Designing a minibinder against a hemerythrin domain protein

A methionine lies in the middle of the binding site on this hemerythrin domain-containing protein from Gammaproteobacteria, part of a nonpolar patch on a helical surface bordered by arginines and glutamates.

The target sequence is: MRFHRRAPWTIVIGVPLLQRDHPVKNIFESLRESHDKQRRLLSALTDTHGDSDKREGLFAAVKAELVHHENAEERHFYVPLMEYDMTQEKARHSVAEHHEIDELIEEMEATDFSSPGWLNSAKKLEHLVTHHLEEEEQEVFQLAGRVLSDSEKTRLAGDYDQMMEDQADGSP

The starting binder, 63 residues long, is: MAKLSKKIKELEEDFLYFKVLIRIFPEYVEELKRTPNKEKEKKLERIEKILERFLKKFLKRLQ

Modelled complex:
């Protein structure tokens, strides 16, 4: 067995083996990338103590990632799933959890970053988001995988990724 | 009262899901106006059918 299976020159046919995030990426891989980033940002946020400037910067990053993800996921994952009876109940529950997350974010925005309870709210946010992500990854993705075709999974990933890029650039 | 509480929760969740569609529909119409596209027209038609399903569901619950 030679090593060159992974070597750069084995991609002469135009499929880069070194890139993991397209063009064959499906919607579940795209969503998991966002989920992993959310877990990392929330962990960094909850590790803060008495550093209100660092907290404010990390919270802004957490809020942006959560809001951008929720918008793109609702538009390019949950709206398509509205067509299928199999996914309706779990999709409804997930979208309701997006609403709960949004309400907690709003509550935290109204709370002084230096207050004694702010870190407790940040830990509550981490728990709420982590629970939500686990349910999506373990339950919703399984059902969605049964109703979405392979071509739909790939197309939705492209649409999701494009919207995430557009929101990060400040576009609508 | 457990059955009533479960029904209220289901109604709230269904309404929140419908609100996603209500928010997105005008945005999709504006995108289609700016960049007309047959794929986007098909997506809009599917969204309209989903809207109709939700409206029928809610009207039935009001009876």
């Amino acid at each position: 067995m030679r090593f060159h299976r992974r070597a750069p020159w084995t991609i002469v046919i135009g499929v880069p083996l070194l890139q993991r995030d397209h063009p064959v990426k499906n919607i579940f891989e795209s969503l998991r990338e966002s989920h992993d980033k959310q877990r990392r940002l929330l962990s960094a946020l909850t590790d803060t103590h008495g550093d209100s400037d660092k907290r404010e910067g990390l919270f802004a990053a957490v809020k942006a990632e959560l809001v951008h993800h929720e918008n793109a996921e609702e538009r390019h994952f949950y709206v398509p799933l509205m067509e299928y009876d199999m996914t309706q109940e779990k999709a409804r529950h997930s979208v309701a959890e997006h609403h709960e997350i949004d309400e907690l974010i709003e509550e935290m925005e109204a709370t002084d970053f230096s207050s004694p309870g702010w870190l407790n709210s940040a830990k509550k946010l981490e728990h709420l988001v982590t629970h939500h992500l686990e349910e999506e990854e373990q339950e919703v993705f399984q059902l969605a995988g049964r109703v979405l075709s392979d071509s739909e999974k790939t197309r939705l990933a492209g649409d999701y990724d494009q919207m995430m890029e557009d929101q990060a650039d400040g576009s609508p | 009262m457990a059955k009533l509480s479960k029904k209220i929760k289901e109604l709230e969740e269904d309404f929140l899901y419908f609100k996603v569609l209500i928010r997105i529909f005008p945005e999709y119409v504006e995108e289609l106006k700016r960049t007309p596209n047959k794929e986007k027209e098909k997506k809009l038609e599917r969204i309209e059918k989903i809207l109709e399903r939700f409206l029928k569901k809610f009207l039935k619950r009001l009876q």

All structures and binding effects described here are computer predictions, not measurements.

That methionine is the target's M82, and at the start the binder's Y17, L21, I50 and F54 gather around it from two helices. Farther out, the binder's D14, R23, E31 and R46 form salt bridges with the target's R92, E74, R75 and E83, respectively. Each step mutates the baseline, the best binder so far, and is compared with it.

1. What does K57->Q do in the binder's second helix? It ranks higher and becomes the baseline. The lysine has no lasting partner, whereas the glutamine hydrogen-bonds to the target's Q88. An amide can both donate and accept hydrogen bonds, which probably suits this neutral polar neighbor. The binder's R46 also gains a salt bridge to target E152, and its I50 reaches target V79, although L21 leaves target M82.

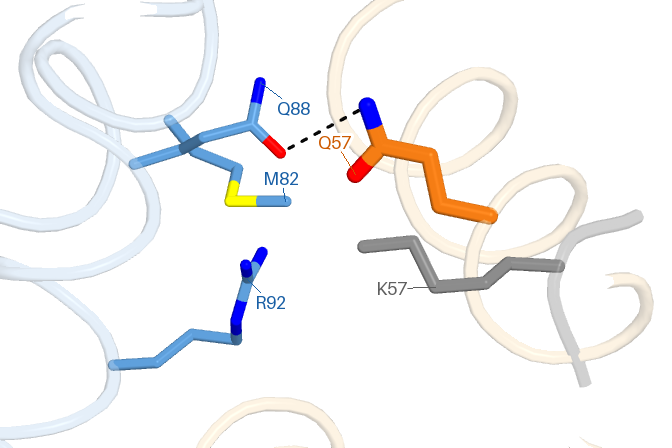
K57->Q, with the old side chain in gray, the new one in orange and the target's M82, Q88 and R92 in blue. In every panel, a dashed line is a polar contact in that particular model; the description keeps to bonds found in a majority of the models.

2. Does K19->R in the first helix matter? Predicted binding is essentially unchanged, and the baseline stays. The lysine makes no stable contact, and the arginine, with the same charge, only grazes the target's H99.

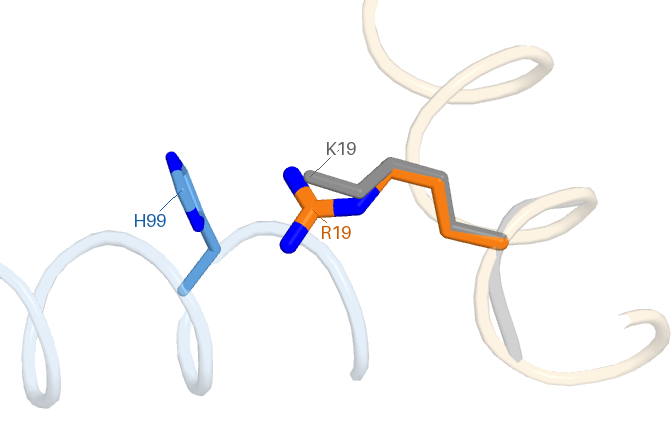
K19->R beside the target's H99.

3. How does I50->L fare in the second helix? It is a predicted loss and is dropped. Isoleucine rests against the target's V79, M82 and E83, while leucine misses V79. Other contacts go too: binder Y17 with target Y78, binder F54 with target M82, and the bridge from binder R46 to target E152. Moving the side chain's branch point seems to disturb the surrounding fit.

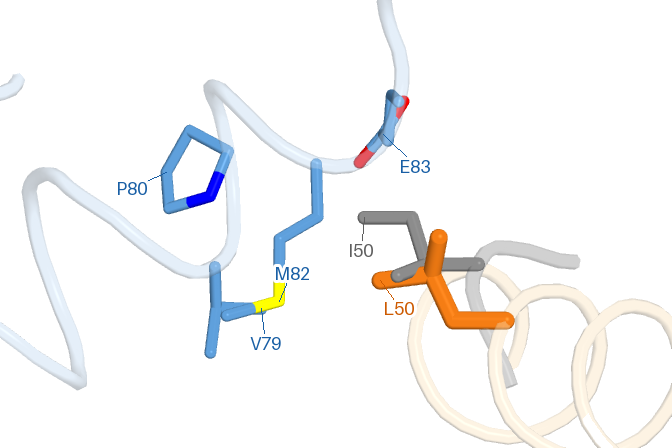
I50->L with the target's V79, P80, M82 and E83.

4. What follows from D14->E in the first helix with R61->Q in the second? The pair ranks far lower and is discarded. The aspartate's salt bridge to the target's R92 gives way to simple packing, suggesting that the longer glutamate places its charge poorly. Glutamine removes a positive charge near that same arginine, which should ease repulsion, but neither mutation is tested alone. The binder also loses contacts with target A91 and E152.

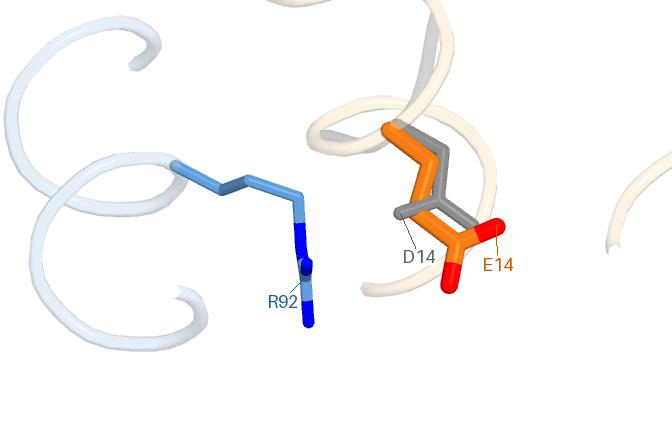
D14->E beside the target's R92.

5. What about Y17->M in the first helix with R53->N in the second? Together they are expected to enhance affinity, and both enter the baseline. Methionine keeps the tyrosine's packing against the target's M82, A91, R92 and V95 but gives up target Y78, including a backbone hydrogen bond. Asparagine loses the arginine's contact with target E83 and its bridge to target D85. A flexible nonpolar chain may fit this patch more comfortably than a ring, though the contacts alone do not explain the gain.

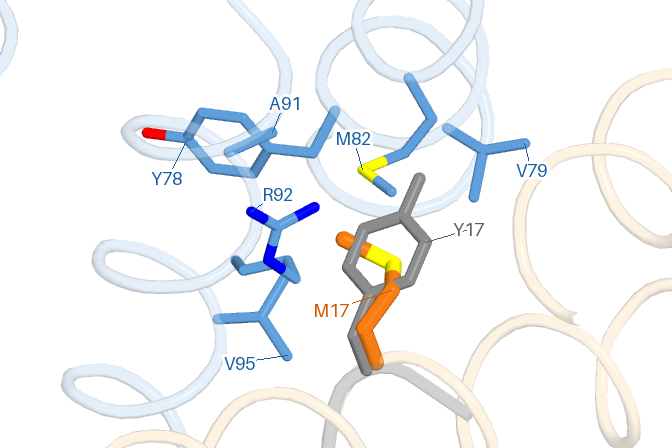
Y17->M among the target's Y78, V79, M82, A91, R92 and V95.

6. Do E13->F and V20->T, both in the first helix, shift the ranking? It stays about level, so neither is kept. Phenylalanine lies against the target's R92, H93 and A96 but cannot make the glutamate's hydrogen bond to H93. Threonine retains the valine's contact with target E74 and adds a hydrogen bond to it. These changes may offset one another.

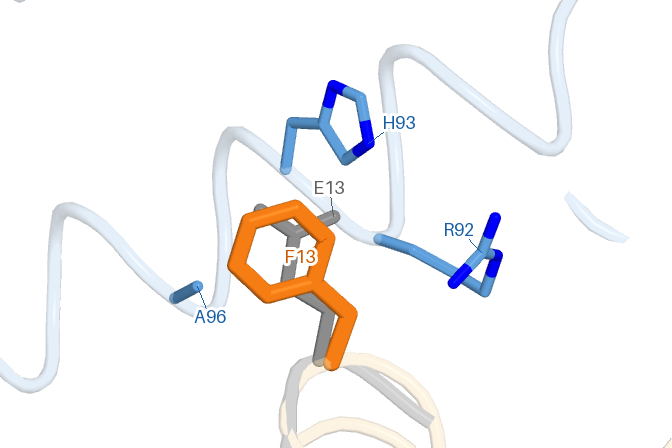
E13->F with the target's R92, H93 and A96.

7. What comes of Y28->L in the first helix and I47->G in the second? Expected affinity hardly moves, and the baseline stands. Leucine only brushes the target's R75, where the tyrosine packs, and glycine gives up a faint touch on target V79. The binder's I24 also slips off V79, so these contacts seem to contribute little here.

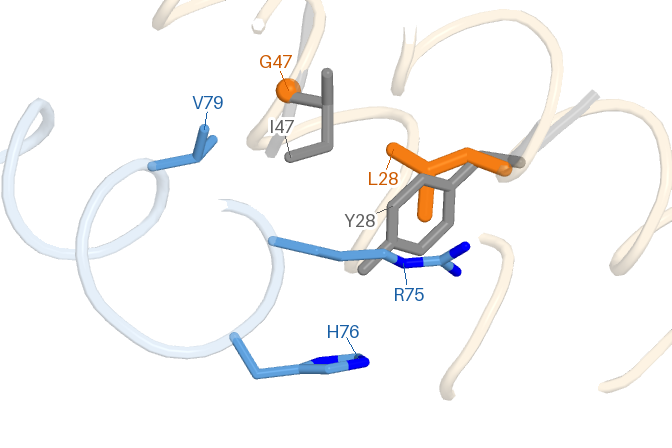
Y28->L and I47->G with the target's R75, H76 and V79.

8. How does the binder respond to R23->Q in the first helix and R61->P in the second? The combination is predicted to impair binding and is set aside. Neutral glutamine loses the salt bridge to the target's E74. Proline removes a like charge near target R92 but may distort the helix end. The binder's I50 also leaves target V79 and E83, and its R46 parts from target E152. Either mutation could be responsible.

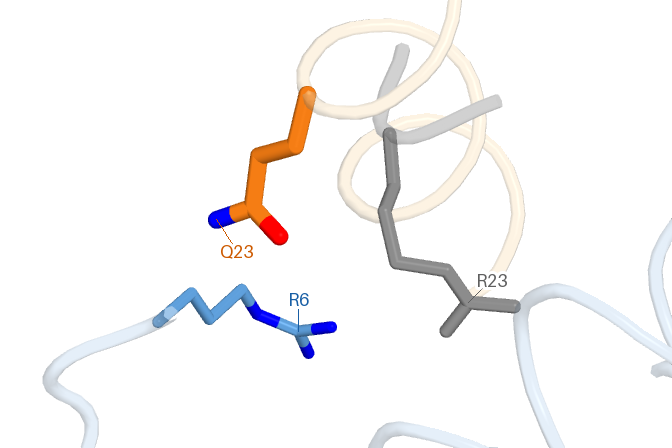
R23->Q, with the old binder laid onto the new pose and the target's R6 drawn.

9. What is the effect of Y28->I in the first helix? The design ranks about the same, and tyrosine stays. Like leucine before it, isoleucine only skims the target's R75, again suggesting that the ring is dispensable in this baseline. New binder contacts with target E83 may balance a lost bridge from binder K43 to target D159.

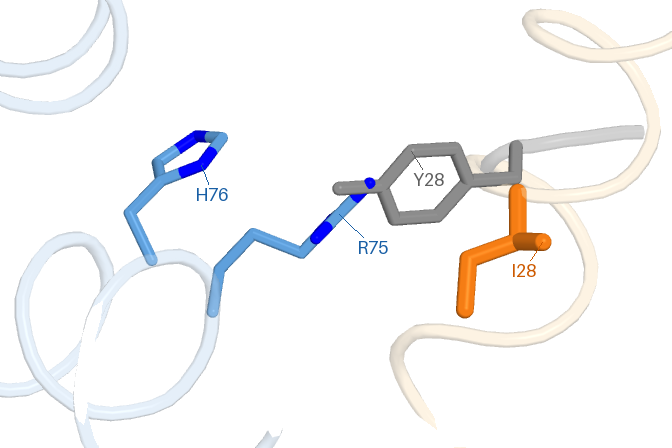
Y28->I with the target's R75 and H76.

10. Where do L21->I in the first helix and F54->Y in the second leave the design? It ranks lower, and neither is retained. Position 21 still meets the target's V79 and position 54 still meets its M82, so the contacts offer no explanation. A shifted branch or a hydroxyl beside a nonpolar patch might carry a cost.

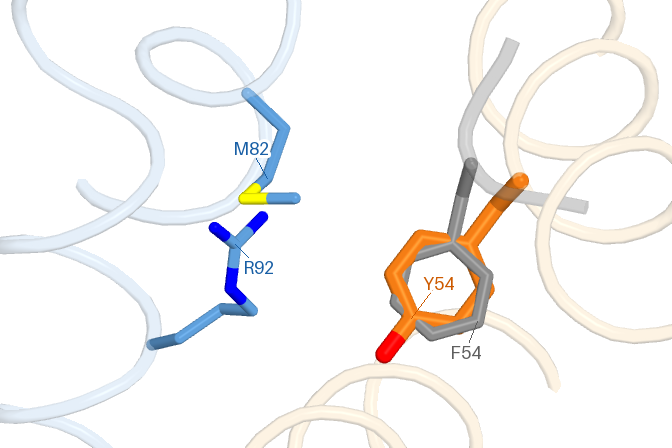
F54->Y with the target's M82 and R92.

11. What happens with I24->V in the first helix and E48->I in the second? The result is a predicted gain, and both join the baseline. The smaller valine stays against the target's R75 and lets go of its V79. Position 48 has no stable target contact before or after. The contacts do not account for the gain, which might arise from how the binder's own helices settle together.

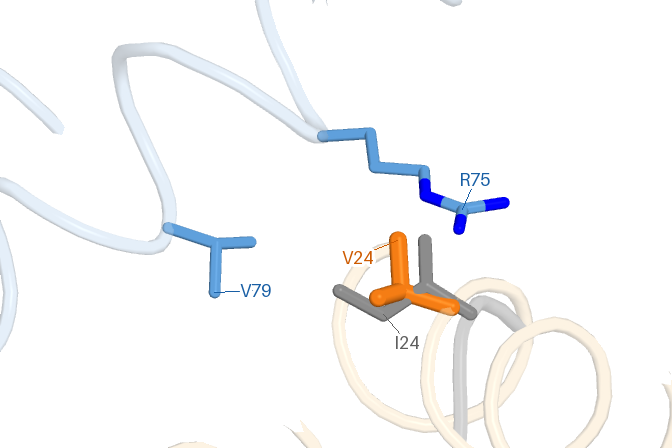
I24->V with the target's R75 and V79.

12. Does K9->N in the first helix make a difference? No real change is predicted, and it is not adopted. The lysine makes only glancing contact with the target's H93, so the shorter asparagine apparently loses little by making none.

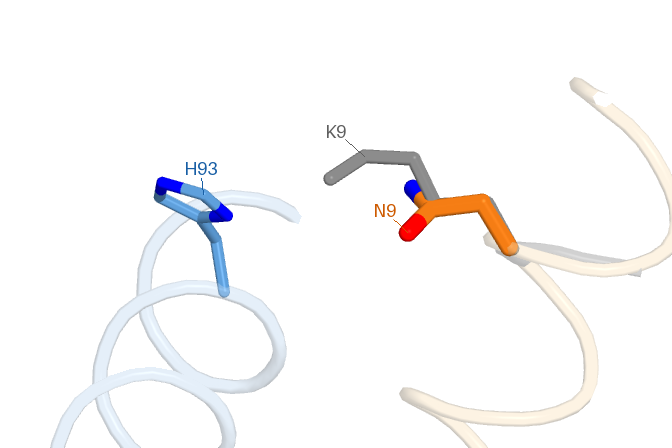
K9->N with the target's H93.

13. And S5->E with K6->R, early in the first helix? They rank about level with the baseline, which is kept. Neither position engages the target before or after, which probably explains why even an added negative charge goes unnoticed.

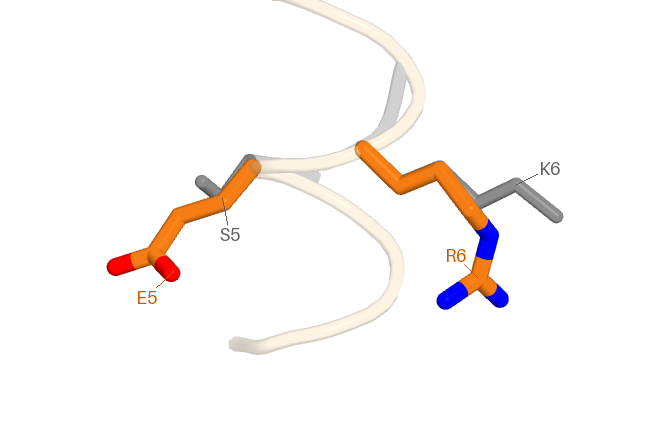
S5->E and K6->R, with no target residue near enough to draw.

14. What do I47->T and I50->L do in the second helix? They are expected to reduce affinity and are rejected. Threonine loses a light touch on the target's V79, while leucine trades target V79 and E83 for M82. The binder's bridges to target E152 and D159 also vanish. Leucine is the likelier cause, since it ranks lower alone in step 3, whereas glycine at 47 is tolerated in step 7.

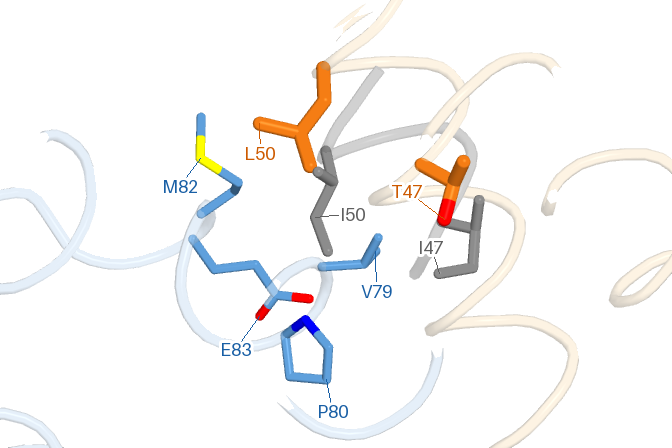
I50->L and I47->T with the target's V79, P80, M82 and E83.

15. How do K9->H and E31->Y, both in the first helix, turn out? They bring a large predicted loss, and the baseline holds. Histidine drops a marginal contact with the target's H93, as asparagine does harmlessly in step 12. Uncharged tyrosine cannot replace the glutamate's salt bridge to target R75, making position 31 the stronger suspect. The binder's Y28 also loses its hydrogen bond to R75, and its V20 leaves target V95.

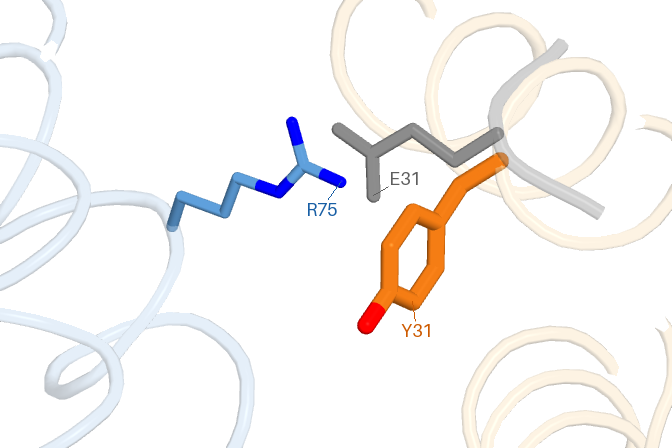
E31->Y with the target's R75.

16. What does E30->S do in the first helix? It leaves predicted binding much as it is and is not carried forward. Unlike the binder's neighboring E31, neither side chain has a regular partner on the target, so this charge appears unnecessary for the interface.

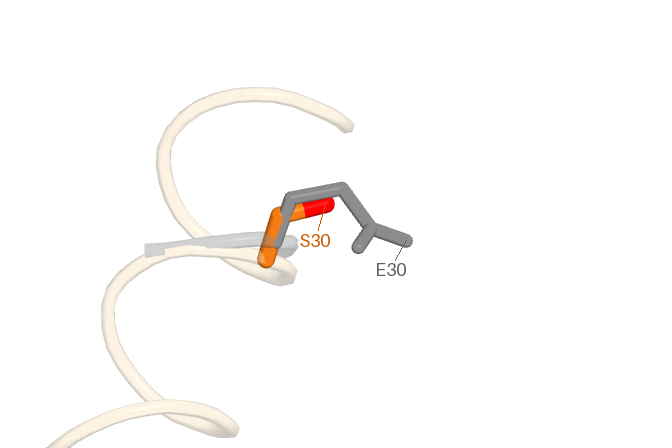
E30->S, with no target residue close enough to show.

The best design is the baseline from step 11, which ranks far higher than the start and has a confidently predicted interface. It carries Y17->M, I24->V, E48->I, R53->N and K57->Q.

Its sequence is: MAKLSKKIKELEEDFLMFKVLIRVFPEYVEELKRTPNKEKEKKLERIIKILENFLKQFLKRLQ

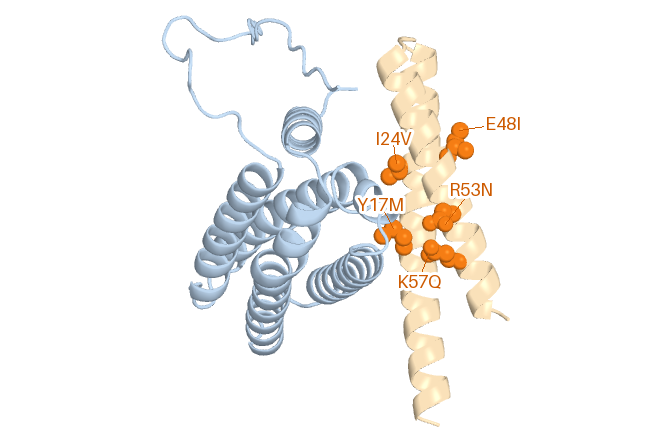
The final complex, with the target in pale blue, the binder in pale orange and side chains that differ from the start as orange spheres.

What, then, does this target want from a binder? The predictions favor a closely fitted nonpolar center: binder M17 against target M82, A91, R92 and V95, binder L21 and I50 against target V79, and binder F54 against target M82. The binder's L16, V20 and V24 extend that packing along the first helix. Around it, the predictions favor complementary charges, with binder D14 facing target R92, binder R23 facing target E74, binder E27 and E31 facing target R75, and binder R46 facing target E83 and E152. Glutamine at binder position 57 is the only predicted gain traced to a single mutation.

Binder positions 5, 6, 19, 28 and 30 appear tolerant of the changes tried. The predictions argue against leucine at 50 and against combining isoleucine at 21 with tyrosine at 54. They also disfavor giving up the salt bridges at 14, 23 and 31, although that evidence comes from paired mutations.